Scientist: This site on a GntR-family regulatory protein from Bacillota mixes greasy side chains, charges and loop backbone. How does a nanobody satisfy all three?

The target sequence: MFFIDTLSEVPIYTQICNGIIKEIAEGNLKNGDELPSVRQLAKDFGINPMTVNKAYGILKSENIIEIDRRIGSIVYVRCTKKILKT

The starting nanobody: QVQLVESGGGSVQAGGSLRLSCAASGSIDSITATGWYRQAPGKQRELVAAIYRNGNTKYADFVKGRFTISRDNAKNTVYLQMNSLKPEDTAVYYCKASVYNDDGDSDNILYWGQGTQVTVSS

In silico complex, binder last:
Amino acid sequence: MFFIDTLSEVPIYTQICNGIIKEIAEGNLKNGDELPSVRQLAKDFGINPMTVNKAYGILKSENIIEIDRRIGSIVYVRCTKKILKT
Amino acid sequence: QVQLVESGGGSVQAGGSLRLSCAASGSIDSITATGWYRQAPGKQRELVAAIYRNGNTKYADFVKGRFTISRDNAKNTVYLQMNSLKPEDTAVYYCKASVYNDDGDSDNILYWGQGTQVTVSS
């Protein structure tokens, strides 16, 4: 998993988005891999859950991840062609 | 609110040592990370070292084992021990803290100290 630097001037939600995209591009995260829930990731990094939710929302809107709300908001990587070009 | 006060700066000869202190006061239980940054004239402020709530540390490449960051929780103070100082280390050194923010869609709040001058003579 990637590192979040809470001291950085880069917004935390941007760091989350960029970190997940980078892990997918490097092959460390693959289609169907599970990501931490919003609450778990926020707890692990000591950040506001709404910041994680914003990042996950952006990633979902770009078809990079999927959120399954029926079973506790399970988040998993979704295979898309866009990541392979960037 | 968090207030940060740096101390320990000064002038030393190359090869010398200094210890900087960053004393925190206020809502200190919400501090998630503390870092030292430096800014030489005409340059951008750059990370020197950071220490996180979980105890992990991070150092800039130019440190090369010469500096050590540490924390004394009883005194709410973060230290930067600087050894083998070089003229290139001359800068204003700033303490920075990241404070947890529970207001909605907000990132952590960043606080800076006033800075302390470090001057290293050849």
């Amino acid at each position: 998993m990637f590192f979040i630097d809470t001291l950085s001037e880069v917004p935390i939600y941007t760091q989350i988005c960029n970190g997940i995209i980078k892990e997918i591009a490097e092959g460390n995260l693959k289609n169907g891999d599970e990501l931490p829930s919003v609450r778990q990731l926020a707890k692990d990094f000591g950040i506001n859950p709404m910041t994680v939710n914003k990042a996950y929302g952006i990633l979902k809107s770009e078809n990079i991840i999927e959120i399954d709300r029926r079973i506790g908001s399970i988040v998993y990587v979704r295979c898309t062609k866009k990541i392979l070009k960037t | 609110q968090v207030q940060l006060v740096e101390s320990g700066g000064g002038s030393v000869q190359a090869g010398g040592s200094l210890r900087l202190s960053c004393a925190a006061s206020g809502s200190i239980d919400s501090i998630t990370a503390t870092g030292w940054y430096r800014q030489a004239p005409g340059k951008q402020r750059e990370l020197v070292a950071a220490i996180y709530r979980n105890g992990n540390t991070k150092y800039a490449d130019f440190v090369k084992g010469r500096f050590t960051i540490s924390r004394d929780n009883a005194k709410n103070t973060v230290y930067l021990q600087m050894n083998s100082l070089k003229p290139e280390d001359t800068a204003v050194y700033y303490c920075k803290a990241s404070v947890y923010n529970d207001d909605g869609d907000s990132d952590n709040i960043l606080y800076w100290g006033q800075g302390t001058q470090v001057t290293v003579s050849s």

Numbering runs sequentially along each chain, without an antibody scheme.

Colleague: Every structure and outcome here is computed, and none has experimental support. Each mutant is built on the running best and compared with it.

Scientist: Take tryptophan in place of Ala50 and lysine in place of Tyr52 in CDR2, with tyrosine in place of Gly104 in CDR3.

Colleague: Predicted affinity decreases, and no reliable pose emerges. Ala50 grazes target Leu7, Tyr52 meets target Phe3 and Asp5, and Gly104's backbone hydrogen-bonds to target Asn48. Crowding or the lost ring could be responsible.

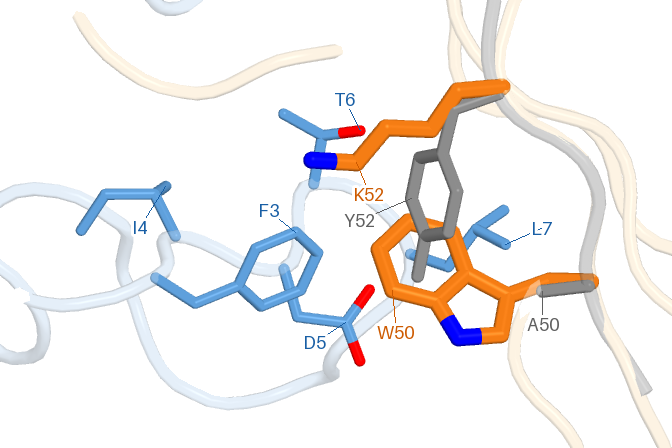
Lysine at 52 and tryptophan at 50, overlaid on the earlier pose near target Phe3, Asp5 and Leu7, with old side chains gray, new ones orange and target residues blue. Throughout, dashed lines are the polar contacts of just the one model drawn; the text follows the consensus of the predictions, so the two can differ.

Scientist: What about aspartate in place of Thr32 in CDR1, and tryptophan in place of Asp105 in CDR3?

Colleague: Predicted affinity decreases and the pose is uncertain. The edits replace a hydrogen-bond partner of target Thr6 and a salt-bridge partner of target Lys54, but their effects cannot be separated.

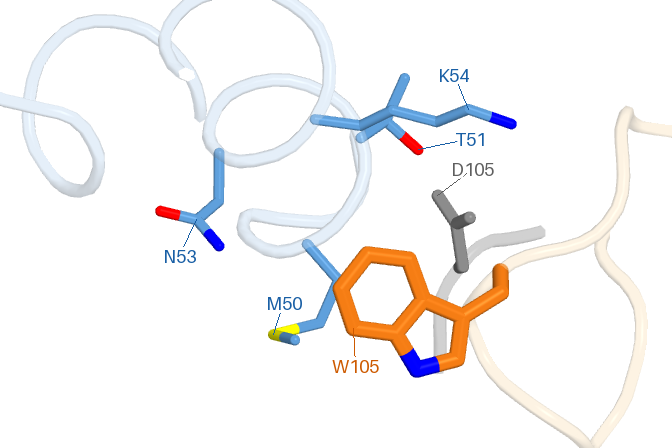
Tryptophan at 105 with target Met50, Thr51 and Lys54.

Scientist: Serine in place of Thr34 in CDR1, with alanine in place of Gly104?

Colleague: Predicted affinity holds about steady, so the start remains the running best. Serine, like threonine, only brushes target Leu7. Position 104 trades its bond to target Asn48 for contact with target Met50, perhaps an even exchange.

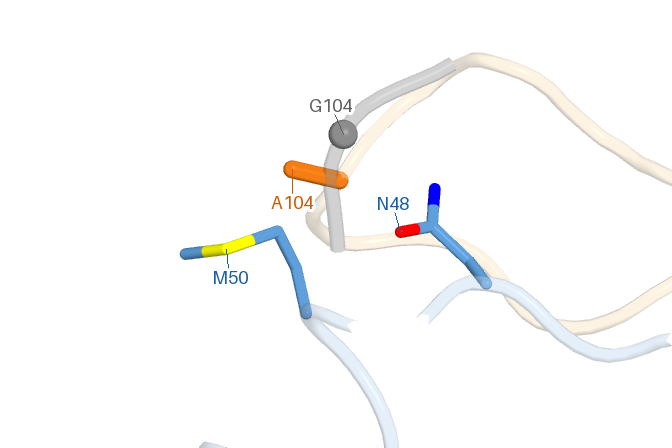
Alanine at 104 with target Asn48 and Met50.

Scientist: Leucine in place of Arg53 in CDR2, and lysine in place of Leu110 in CDR3?

Colleague: Predicted affinity increases, and both edits carry forward. Arg53 has no lasting contact, whereas leucine skims target Gly46. Lysine's hydrocarbon stem keeps the contact with target Leu7. Binder Thr32 also reaches target Gly46 and binder Tyr52 reaches Leu7, suggesting closer seating, though neither edit alone can be credited.

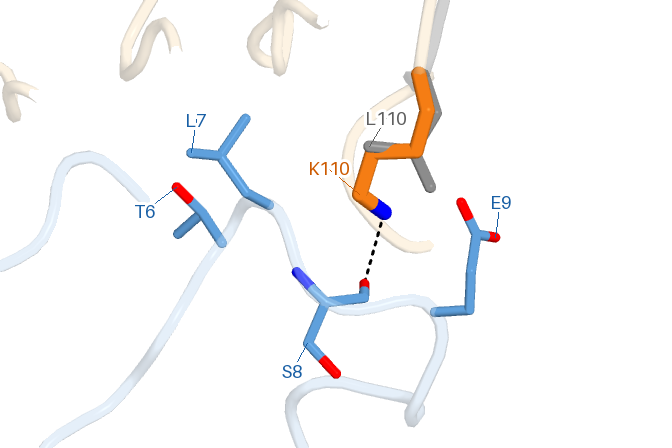
Lysine at 110 with target Leu7, Ser8 and Glu9.

Scientist: Within CDR3, valine in place of Ala97 and methionine in place of Ser98?

Colleague: There is a large decrease in predicted affinity, with no dependable pose. Ala97 lies at the edge of target Leu7, while Ser98 nestles against target Thr6 and Leu7, hydrogen-bonding to Thr6's backbone. Methionine lacks that hydroxyl, and both replacements may need too much room.

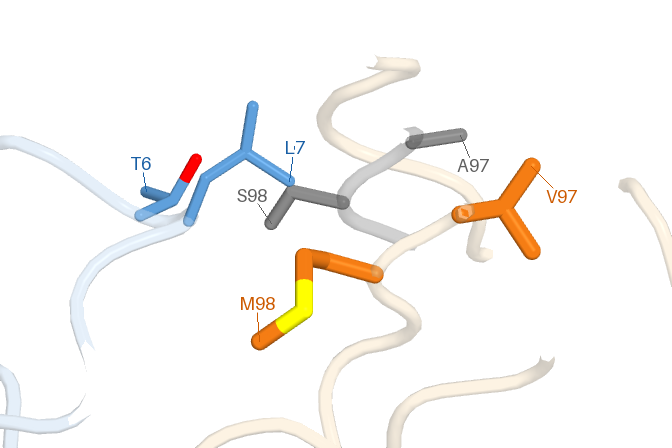
Methionine at 98 and valine at 97 with target Thr6 and Leu7.

Scientist: Histidine in place of Asn54 in CDR2?

Colleague: Predicted affinity increases, making this the running best. Asparagine scarcely meets target Asp44, but histidine hydrogen-bonds to its backbone, probably through better reach.

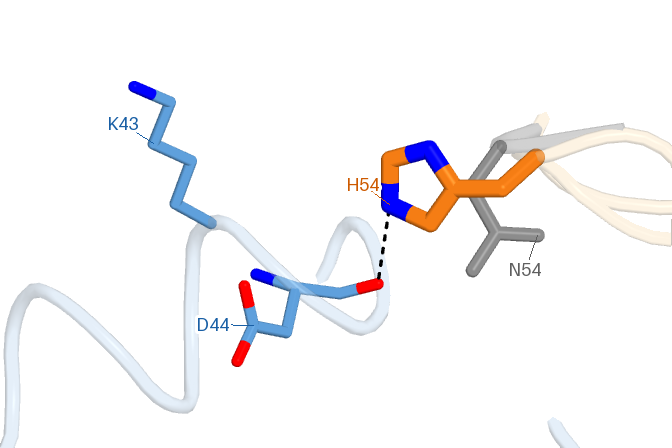
Histidine at 54 with target Lys43 and Asp44.

Scientist: Now valine in place of Gly35 beside CDR1's other residues, with methionine in place of Lys96 and tryptophan in place of Asp107 in CDR3.

Colleague: Predicted affinity decreases sharply, leaving no trustworthy pose. Gly35 grazes target Leu7. Lys96 bonds to Leu7's backbone and pairs with target Glu9, and Asp107 bonds to target Ile12's backbone. Losing those polar side chains plausibly hurts, as might the added bulk.

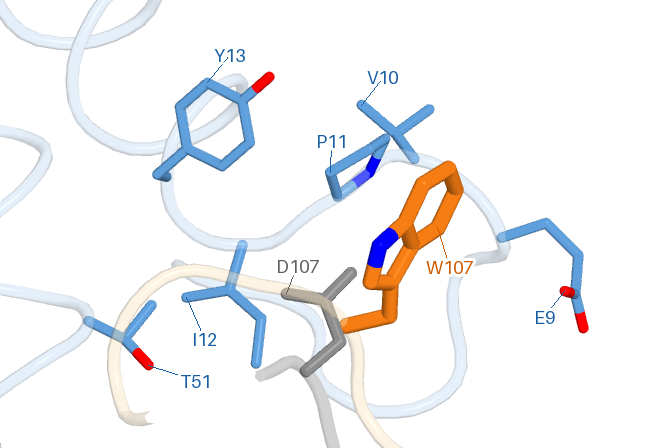
Tryptophan at 107, overlaid on the earlier pose near target Pro11, Ile12 and Tyr13.

Scientist: Glycine in place of Asp105?

Colleague: Predicted affinity is essentially unchanged, and the edit is not kept. Aspartate touches target Met50, bonds through its backbone to target Thr51 and forms the Lys54 salt bridge. Glycine only skims all three, so that bridge seems dispensable, perhaps because water competes for the charges.

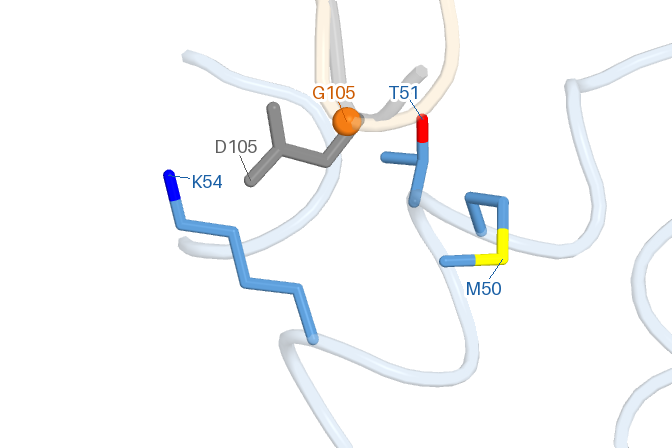
Glycine at 105 with target Met50, Thr51 and Lys54.

Scientist: Valine in place of Thr32?

Colleague: This gives an increase in predicted affinity and a new running best. Valine gives up the hydrogen bond to target Thr6 but rests against Thr6 and Gly46. Binder Ser98 also loses a bond to Thr6, while binder Asn108 gains one to target Gly46's backbone. The spot apparently prefers threonine's shape without its hydroxyl.

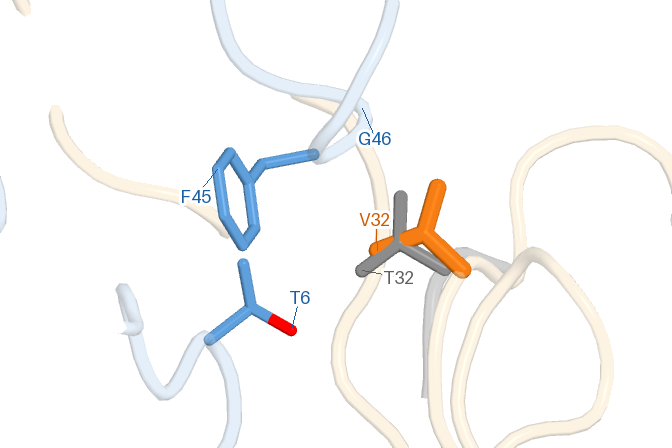
Valine at 32 with target Thr6, Phe45 and Gly46.

Scientist: Valine in place of Ala50, by itself?

Colleague: Predicted affinity decreases steeply, and the model finds no convincing pose. Alanine makes only glancing contact with target Leu7, yet seems to leave little spare room, which also fits the earlier tryptophan mutant.

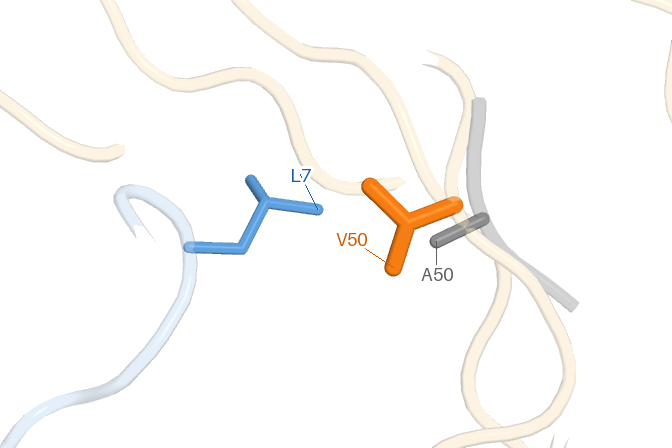
Valine at 50 with target Leu7.

Scientist: Serine in place of Asn56 in CDR2, with tyrosine in place of Ser98 and glutamine in place of Asn101 in CDR3?

Colleague: Predicted affinity decreases greatly, without a credible pose. Asn56 only brushes target Phe3, and Asn101 binds target Asn48 through backbone that glutamine shares. That makes a large ring in Ser98's place against target Thr6 and Leu7 the likeliest cause, although it isn't isolated.

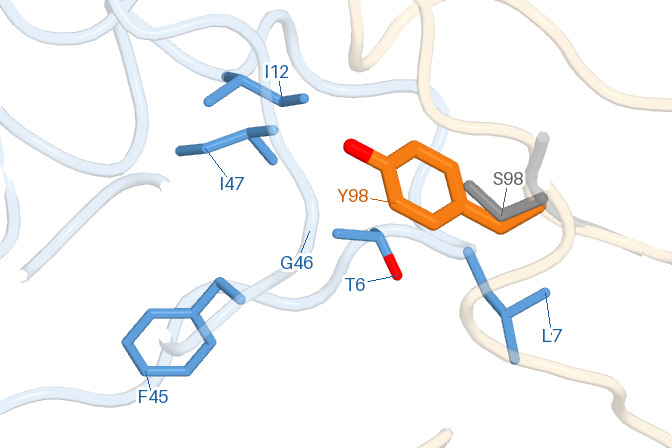
Tyrosine at 98, overlaid on the earlier pose near target Thr6, Leu7 and Ile47.

Scientist: Tryptophan in place of Tyr52?

Colleague: Predicted affinity decreases. Both rings cover target Phe3, Asp5 and Leu7, but the hydrogen bond moves from Asp5 to target Thr6. Tyrosine's hydroxyl appears better placed.

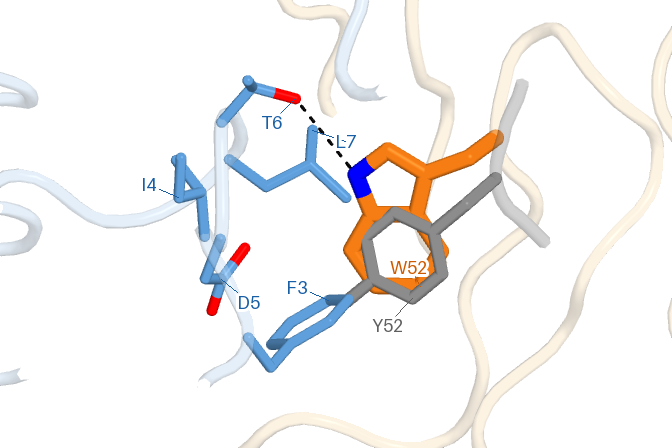
Tryptophan at 52 with target Phe3, Asp5, Thr6 and Leu7.

Scientist: Glycine in place of Leu53?

Colleague: A large decrease in predicted affinity follows. Leucine lightly touches target Lys43 through Gly46, and glycine makes no lasting contact. Binder Asn108 and Lys110 also lose bonds to the backbone of target Gly46 and Ser8. Leucine may steady the whole pose, or glycine may loosen CDR2.

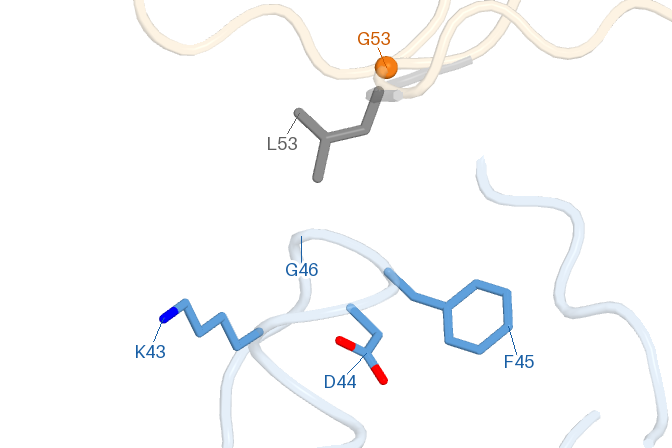
Glycine at 53 with target Lys43 through Gly46.

Scientist: Arginine in place of His54, arginine in place of Asn56, and proline in place of Asp105?

Colleague: Predicted affinity increases, and all three join the running best. Arg54 keeps the bond to target Asp44's backbone, and Arg56 lies against target Phe3, which asparagine hardly reaches. Proline retains target Met50 and Thr51 while dropping the Lys54 salt bridge. Added contact or a stiffer loop could contribute.

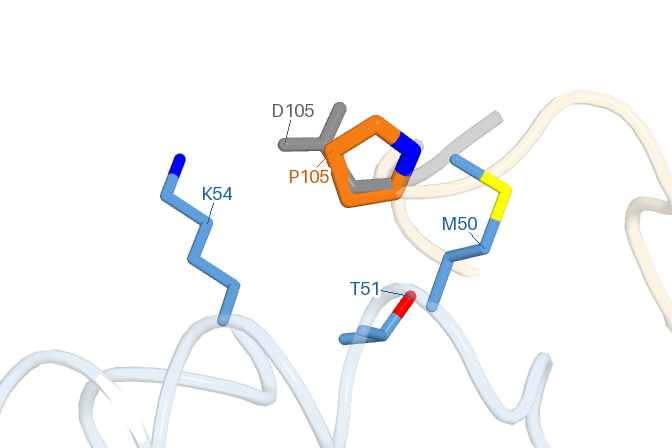
Proline at 105 with target Met50, Thr51 and Lys54.

Scientist: Tyrosine in place of Lys110?

Colleague: Predicted affinity decreases markedly. Tyrosine keeps lysine's contacts with target Leu7 and Ser8 and adds a bond to target Thr6's backbone, but binder Asn108 loses its Gly46 bond. The ring may displace neighbors, though the contacts hardly explain so large a loss.

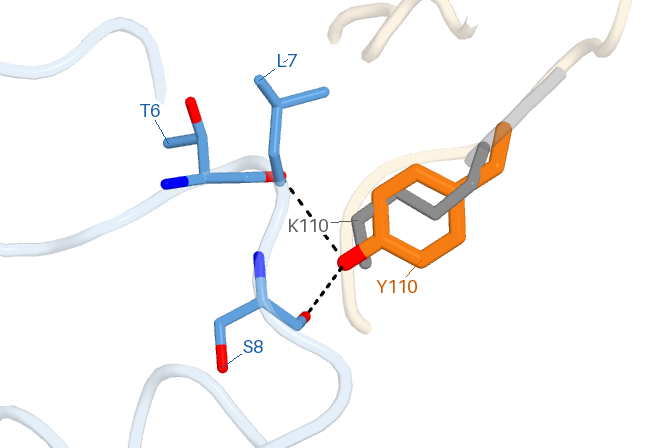
Tyrosine at 110 with target Thr6, Leu7 and Ser8.

Scientist: Histidine in place of Val32?

Colleague: Here too predicted affinity decreases sharply. Histidine keeps valine's contact with target Gly46 and bonds to target Thr6 and Phe45's backbone. However, binder Leu53 loses Phe45, and binder Tyr100 and Asn108 lose Gly46. The larger ring seems to gain its bonds at their expense.

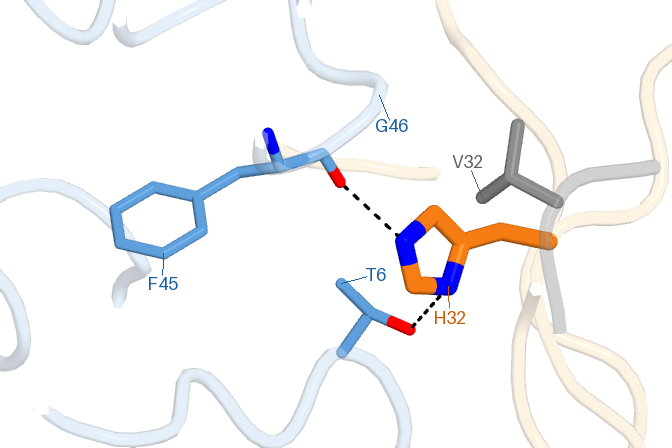
Histidine at 32 with target Thr6, Phe45 and Gly46.

Scientist: Threonine in place of Val32, histidine in place of Tyr52, and glutamine in place of Asp102 in CDR3?

Colleague: Predicted affinity decreases. Threonine restores the bond to target Thr6, and position 102 keeps its backbone bond to target Asn48. Histidine holds target Phe3 but loses Asp5 and Leu7, and binder Lys58 loses its Asp5 salt bridge. The weakened hold on Asp5 and the undoing of valine could both matter.

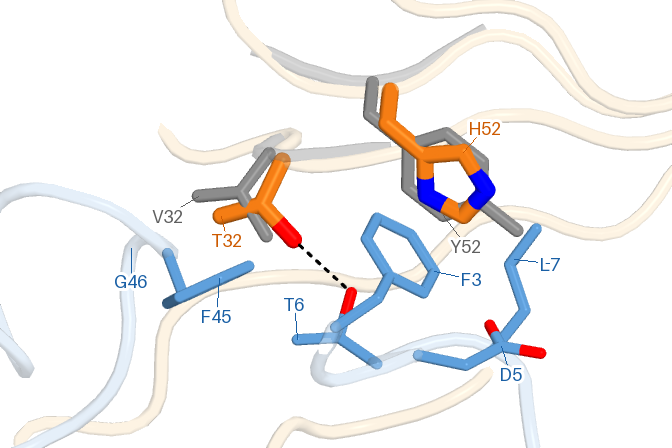
Histidine at 52 and threonine at 32 with target Phe3, Asp5, Thr6 and Gly46.

Scientist: Leucine in place of Asp103 and asparagine in place of Gly104, both in CDR3?

Colleague: The decrease in predicted affinity is large. The originals graze target Asn48, with Gly104 also near Met50, and neither replacement holds a contact. Binder Tyr100 loses target Gly46, and binder Asp107 loses its Ile12 bond, suggesting an altered loop shape.

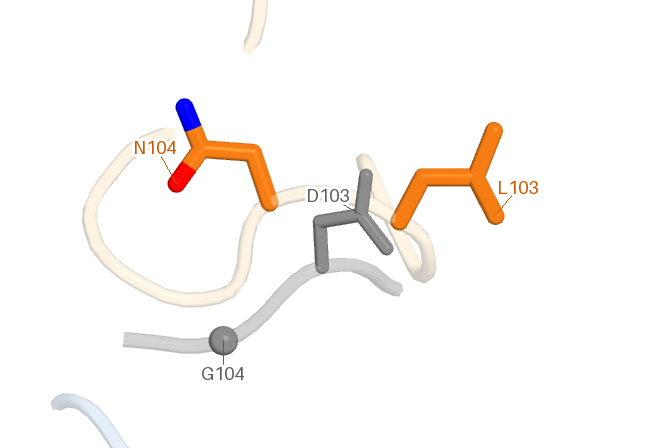
Asparagine at 104 and leucine at 103, with the old binder overlaid on the new pose and no target residue close enough to draw.

Scientist: Which design comes out best overall?

Colleague: The one carrying Val32, Leu53, Arg54, Arg56, Pro105 and Lys110. Its modelled interface is confident, and its predicted affinity is far above the start's.

Its sequence: QVQLVESGGGSVQAGGSLRLSCAASGSIDSIVATGWYRQAPGKQRELVAAIYLRGRTKYADFVKGRFTISRDNAKNTVYLQMNSLKPEDTAVYYCKASVYNDDGPSDNIKYWGQGTQVTVSS

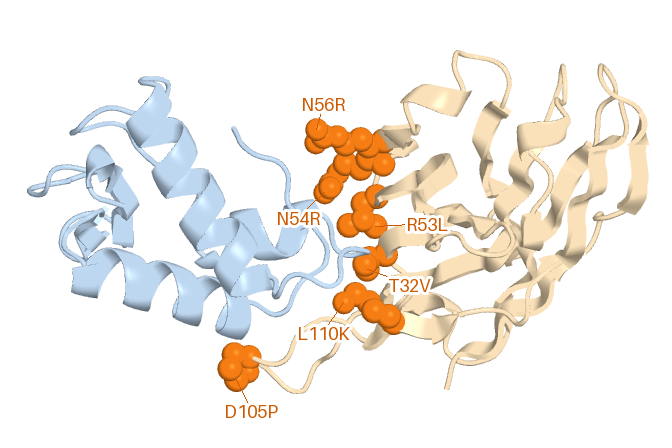
The final complex, with the target pale blue, the binder pale orange and the changed side chains as orange spheres.

Scientist: So what does this target want?

Colleague: The predictions favor surrounding target Leu7 with binder Ala33, Tyr52, Lys96, Ser98 and Lys110, the last three also bonding to nearby target backbone. Tyr52 and Lys58 hold target Asp5, with Arg56 against Phe3. Along target Asp44 to Gly46, they favor a compact nonpolar side chain at binder 32, leucine at 53 and a hydrogen-bond donor with reach at 54. CDR3 meets target Asn48 and Thr51 largely through backbone, and Ile12 through Asp107 and Asn108, while binder 105 needs no charge.

They disfavor bulk at binder 50 and probably 98, rings at 32 and 110, glycine at 53, replacing Tyr52, and changing 103 and 104 together to leucine and asparagine. An extra hydrogen bond appears to be a poor trade when it costs neighboring contacts.